The target is phage tail assembly chaperone protein, E, or 41 or 14, from Hyphomicrobiales, possibly a single domain of it.

Target sequence: MFTRTKTRTVHFDAPFTLTGLEGVHPPGDYQVQDDEEQITGISWLAYRRVATAIEVVAGKKTSLIGIDPSELDAALELDRVLAGQESPNTTH

Starting minibinder: SIAEIERLERRYAELLRRKGGDVSFEPPPAGLFTAEEMKKNLRNLVRLARSKEEAIVWVLSFWRYLRERVRSRRKLEEAAEEARRLILRVLSQ

Folding the sequences together gives this model.
């Protein structure tokens, strides 16, 4: 089984909360890790995401906390809309 | 057809928002996409999926990946029809 971990930096302009994190966390840049496993038996390179974690400071130490990646993406989308647009009322 | 698979995307939009990032595809080194290989990959994704929900997510995610990269409308129509057929089969089981 071939696995990999991918790290990405995400940015919140406003304080945020996610399921799995205690409390509200400050604006800023955060490191997010996705653990992925290769899907074998096909000719394309394909990966299944099996875990996602966000790196946060809790007290004096940095912790990786497991989170729902779809919730993270939704929170980032909302944050971007509120920071960059006056109204998220449009239908697409 | 492409219109029909796009209706399925809208039907499963919430599922794709929650789970669409759970699978990713990378370009092959040669960058060659034949209709036969795309359809074969779609069938294999359904075979390898561990649930009906996962099969739907993987097929629609691969369809979205193909739509961004394949320029041939004929090849896209063939892939779209296969994706539609596979999803309907999964739902009927």
């Amino acid at each position: 089984m071939f696995t990999r971990t991918k790290t990405r930096t995400v940015h919140f302009d406003a304080p945020f909360t996610l399921t799995g994190l205690e409390g509200v966390h400050p604006p800023g840049d955060y490191q997010v890790q996705d653990d992925e496993e290769q899907i074998t038996g096909i000719s394309w390179l394909a990966y299944r995401r099996v875990a996602t974690a966000i790196e946060v400071v809790a007290g004096k130490k940095t912790s990786l906390i497991g989170i729902d990646p779809s919730e993270l993406d939704a929170a980032l989308e909302l944050d971007r809309v509120l920071a960059g647009q006056e109204s998220p009322n449009t239908t697409h | 057809s492409i219109a029909e698979i796009e209706r399925l995307e809208r039907r499963y939009a919430e599922l794709l928002r929650r789970k669409g990032g759970d699978v990713s595809f990378e370009p092959p080194p040669a960058g060659l996409f034949t209709a036969e290989e795309m359809k074969k990959n779609l069938r294999n994704l359904v075979r390898l999926a561990r649930s009906k929900e996962e099969a739907i997510v993987w097929v629609l995610s691969f369809w979205r990946y193909l739509r961004e990269r394949v320029r041939s409308r004929r090849k896209l129509e063939e892939a779209a029809e296969e994706a539609r057929r596979l999803i309907l089969r999964v739902l009927s089981q």

Every structure and every effect on binding described here is computed, not measured.

## Variant 1

Binder helix residues Arg18 and Leu45 graze target Ser70 and Ile42, respectively. What follows from R18L with L45Q?

Prediction: The modelled interaction gets weaker, with no reliable pose. Glutamine may suit the greasy Ile42 poorly, though either swap could be responsible. The starting design remains the template.

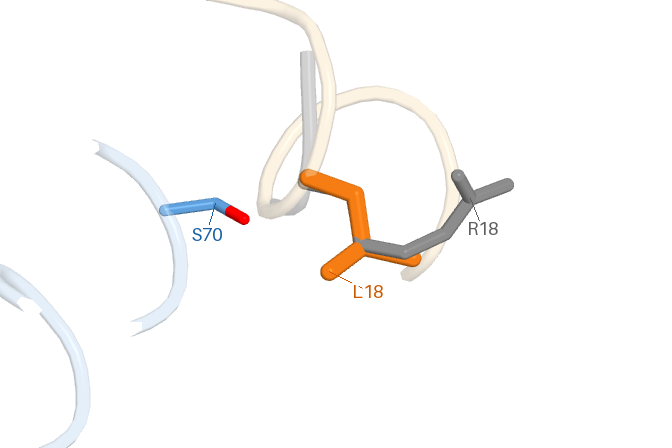
R18L near target Ser70, with the variant laid onto the earlier pose, the old side chain gray, the new one orange and target residues blue. Only one of the repeated predictions is pictured each time, with dashes for its possible hydrogen bonds; the text follows the consensus of the predictions, so the two can differ.

## Variant 2

Binder Arg17 has no steady partner, while strand residue Ser24 pairs backbones with target Tyr47. How do R17Q and S24L fare?

Prediction: They underperform in silico and are dropped. The pose is uncertain, but leucine may be awkward where the strands meet.

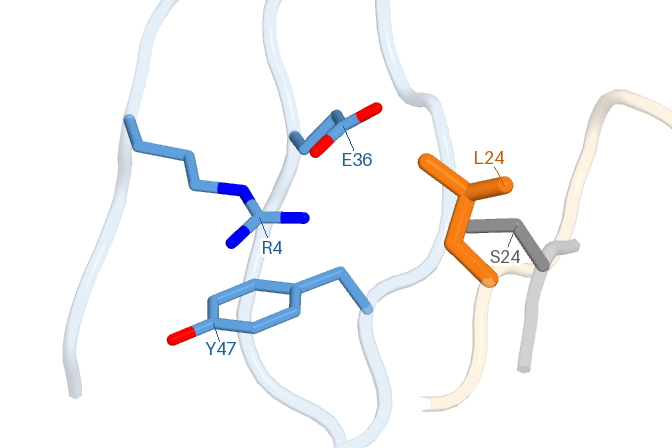
S24L with target Arg4, Glu36 and Tyr47.

## Variant 3

Binder loop residue Phe33 rests against target Trp44, and helix residue Leu48 brushes target Ile39 through Ile42 and Arg48. What do F33A and L48I do?

Prediction: Predicted binding is about the same, so the template stays. Ala33 still meets Trp44 and Ile48 packs against Ile39, while binder Glu37 loses its hydrogen bond to target Ser43. A ring at 33 appears dispensable.

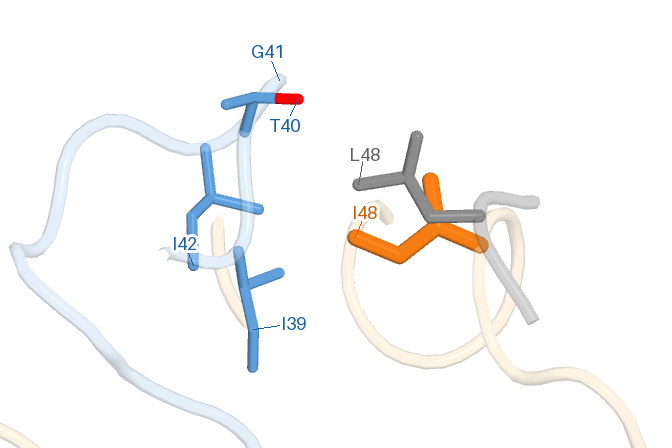
L48I with target Ile39, Thr40, Gly41 and Ile42.

## Variant 4

Binder strand residue Phe25 lies against target Ala46, and helix residue Glu37 hydrogen-bonds to target Ser43 and touches Trp44. What about F25L with E37D?

Prediction: The variant is inferior by the score, lacks a dependable pose and is set aside. Both side chains shrink, and either might fall short of its partners.

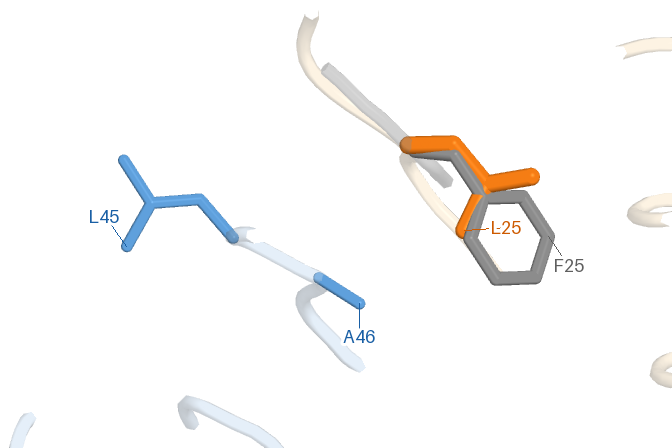
F25L with target Leu45 and Ala46.

## Variant 5

Binder Asp22 holds target Arg49 through a salt bridge and backbone hydrogen bonding, while helix residue Asn44 contacts target Ile42. What happens with D22M and N44R?

Prediction: Predicted binding is weaker, the pose is unresolved, and neither swap is kept. Methionine cannot form the salt bridge, and arginine may crowd the target's loop.

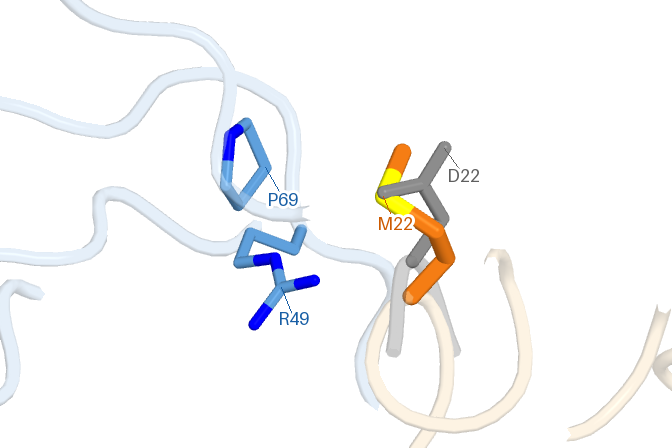
D22M with target Arg49 and Pro69.

## Variant 6

Binder loop residue Glu26 forms a salt bridge with target Arg4, and packs and pairs backbones with target Leu45. Binder helix residue Phe62 leans on target Trp44. How do E26W and F62Y compare?

Prediction: They underperform in silico, without a trustworthy pose, and the template stands. Losing the charge opposite Arg4 is a plausible cause, though the hydroxyl added at 62 may contribute.

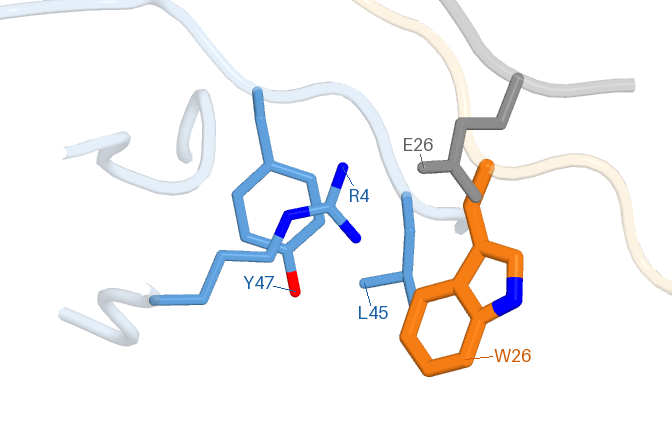
E26W with target Arg4, Leu45 and Tyr47.

## Variant 7

Binder Pro28, in a loop, and Phe62 both touch target Trp44. Where do P28K and F62V lead?

Prediction: The modelled interaction gets stronger, and this becomes the template. Both new residues still meet Trp44. Binder Asn41 gains packing against target Ile42 and hydrogen bonds to the side chain and backbone of Ser43, while binder Asn44 leaves Ile42. Removing the rigid proline or the bulky ring may let the binder settle differently.

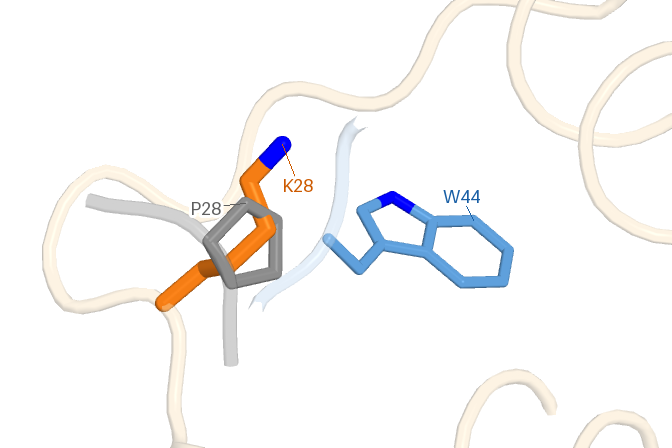
P28K with target Trp44.

## Variant 8

Binder Asn44 now hydrogen-bonds to the backbone of target Gly41, and Phe33 still contacts target Trp44. What comes of F33I with N44Y?

Prediction: Predicted binding is weaker, so both are discarded. Ile33 keeps touching Trp44, and Tyr44 bonds to the backbone of target Thr40 and packs against Gly41 and Ile42. However, binder Met38 loses Trp44, perhaps because the large tyrosine displaces their shared helix.

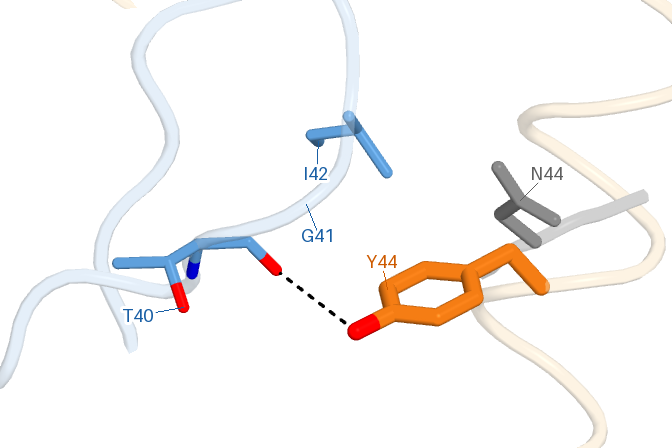
N44Y with target Thr40, Gly41 and Ile42.

## Variant 9

Binder Asn44 bonds to target Gly41, and Val62 sits against target Trp44. What if N44G removes a side chain while V62F restores the original ring?

Prediction: The variant is superior by the score and takes over as template. Gly44 only skims target Ile42, and Phe62 packs against Trp44. Binder Asn41 gives up Ile42 but bonds to the Trp44 backbone, binder Arg47 bonds to the Gly41 backbone, and binder Tyr65 bonds to Trp44. Glycine may make room for the target's loop, though the restored ring could equally help.

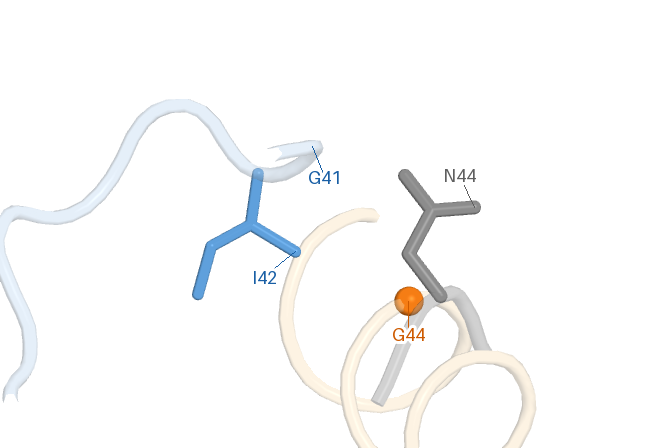
N44G with target Gly41 and Ile42.

## Variant 10

Binder Glu26 bridges to target Arg4 and touches target Leu45 and Tyr47, while binder Arg47 bonds to the backbone of target Gly41. What is the effect of E26R with R47Y?

Prediction: The modelled interaction gets much weaker, and the template is retained. Arg26 keeps its Leu45 contacts but loses Tyr47 and puts positive charge beside Arg4. The binder's new Tyr47 finds no steady partner. Charge repulsion and the lost hydrogen bond probably both cost something.

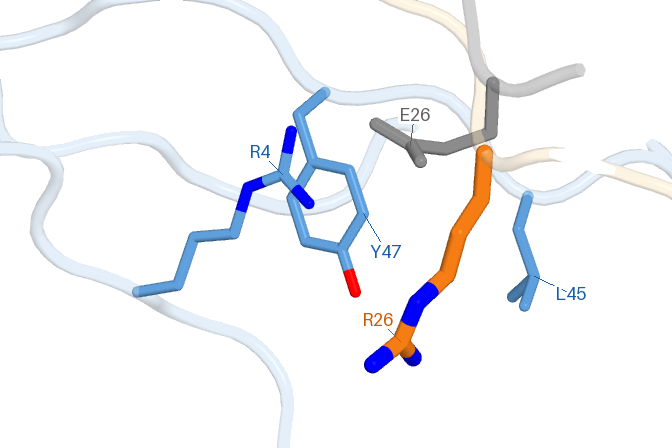
E26R with target Arg4, Leu45 and Tyr47.

## Variant 11

Binder strand residue Val23 lightly touches target Ile39 and Tyr47, and Glu26 pairs with target Arg4. How does V23T with E26R fare?

Prediction: It underperforms badly in silico, with no settled pose, and is dropped. A second large loss with Arg26 points toward the charge reversal, although that swap is never tested alone.

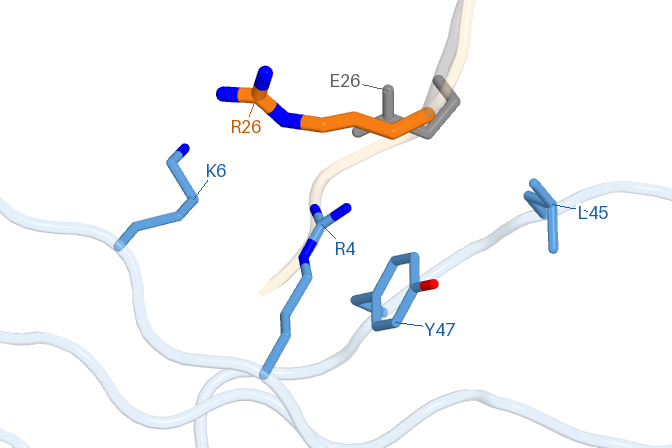
E26R with target Arg4, Lys6, Leu45 and Tyr47.

## Variant 12

Binder Leu45 packs against target Ile42, and helix residue Trp58 against target Ile39 and Arg48. What do L45K and W58Y bring?

Prediction: Predicted binding is far weaker and the pose unreliable, so neither is kept. Lysine puts charge into a greasy contact, and tyrosine offers less surface than tryptophan; either could explain the loss.

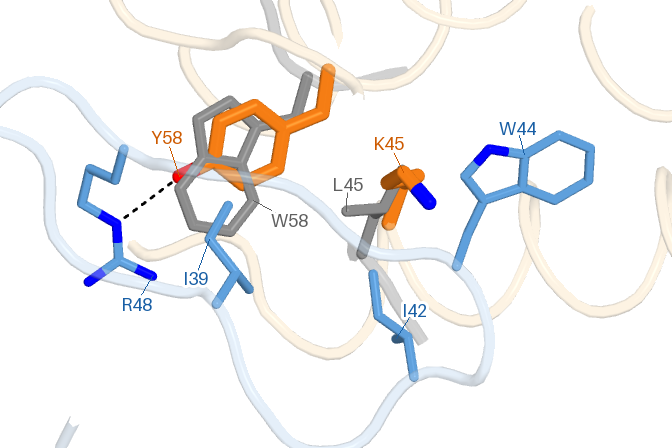
W58Y and L45K with target Ile39, Ile42, Trp44 and Arg48.

## Variant 13

Binder Leu48 lies against target Gly41, and Glu26 has its salt bridge to target Arg4. What happens when E26Y and L48W make both aromatic?

Prediction: The variant is far inferior by the score, yields no credible pose and is discarded. Tyrosine forfeits the salt bridge, and tryptophan may be too large where isoleucine was tolerated.

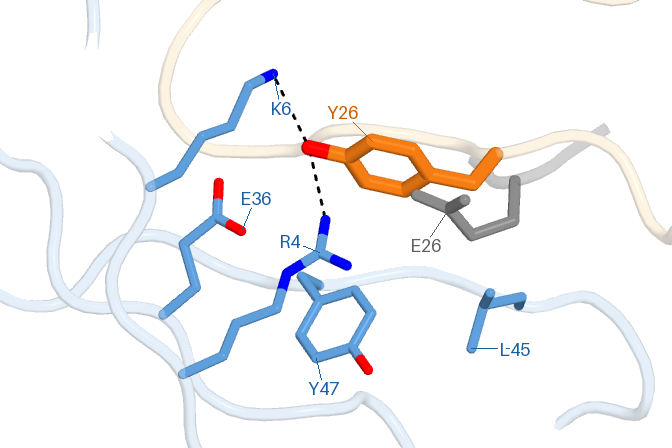
E26Y with target Arg4, Lys6, Glu36, Leu45 and Tyr47.

## Variant 14

Binder Ser24 pairs backbones with target Tyr47, while helix residue Tyr65 packs against and hydrogen-bonds to target Trp44. What follows from S24T with Y65E?

Prediction: It outperforms the template in silico and replaces it. Thr24 keeps the pairing, while Glu65 hardly reaches Trp44. Binder Glu37 also loses Trp44, but Phe25 gains packing there, and the backbones of binder Glu26 and Arg18 gain hydrogen bonds to target Trp44 and Ser70, respectively. Threonine favors strands and may steady this one, or removing the tyrosine may let Trp44 shift toward it.

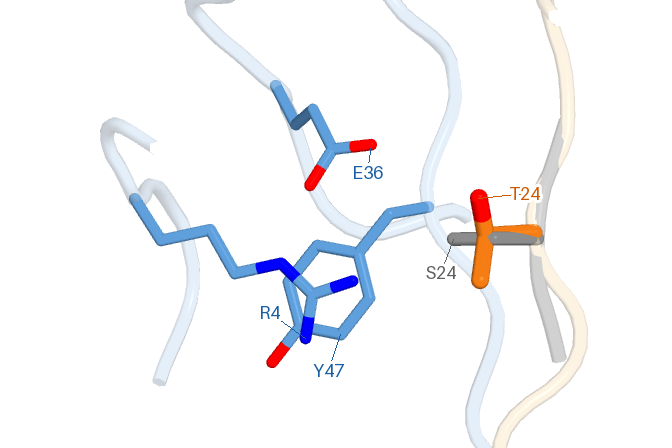
S24T with target Arg4, Glu36 and Tyr47.

## Variant 15

Binder Thr24 pairs with target Tyr47, and helix residue Leu66 touches target Trp44. How do T24L and L66I compare?

Prediction: The modelled interaction gets weaker, and the template stays. Both contacts persist, so they do not explain the loss. Leucine at 24 has now appeared in two losing variants, which casts suspicion on it.

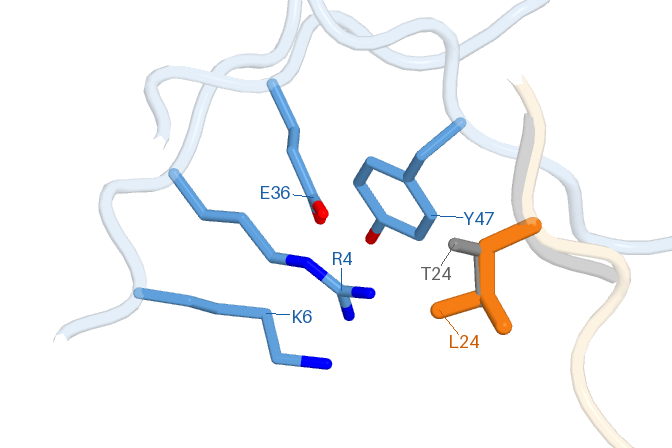
T24L with target Arg4, Lys6, Glu36 and Tyr47.

## Variant 16

Binder Gly21 hydrogen-bonds through its backbone to target Arg49, and Phe33 rests against target Trp44. What do G21K and F33Y do?

Prediction: The variant is about level by the score and is not adopted. Tyr33 still meets Trp44, while Lys21 trades the Arg49 bond for a salt bridge with target Asp73, so gain and loss may cancel.

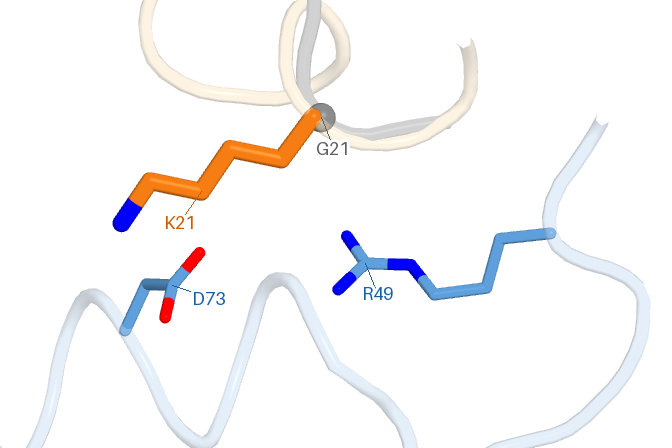
G21K with target Arg49 and Asp73.

## The resulting design

Variant 14 is the best overall, carrying S24T, P28K, N44G and Y65E. Its predicted binding is far stronger than the starting design's, and its interface is modelled with confidence.

Final sequence: SIAEIERLERRYAELLRRKGGDVTFEPKPAGLFTAEEMKKNLRGLVRLARSKEEAIVWVLSFWRELRERVRSRRKLEEAAEEARRLILRVLSQ

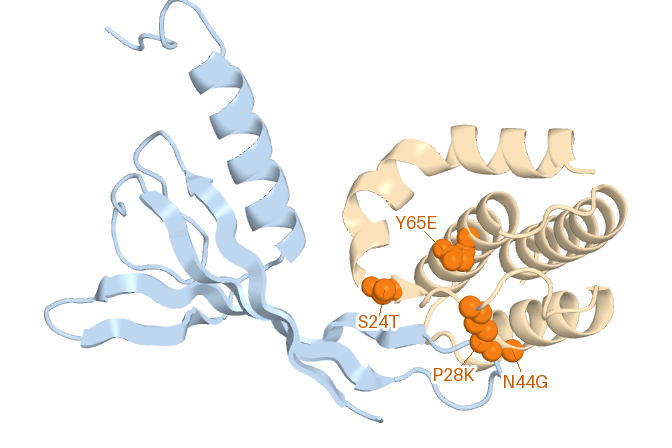
The final complex, with the target pale blue, the binder pale orange and side chains that differ from the start as orange spheres.

## What this target wants

The predictions favor a binder that pairs backbones with target Leu45, Tyr47 and Arg49 through its residues 26, 24 and 22. They favor acidic Asp22 and Glu26 opposite target Arg49 and Arg4, and a small side chain, such as threonine, at 24.

Target Trp44 is best surrounded by nonpolar surface, supplied by binder Phe25, Phe33, Phe62, Leu66 and the long chain of Lys28, although position 33 tolerates alanine or tyrosine. Along the target's loop, the favored arrangement has binder Asn41 and Arg47 supplying hydrogen bonds, glycine at 44, and Leu45, Leu48 and Trp58 covering target Ile42, Gly41 and Ile39.

The predictions argue against arginine or aromatics at binder position 26, leucine at 24, large side chains at 44, polar ones at 45 and tryptophan at 48. Since every swap came with a partner, each preference remains an inference.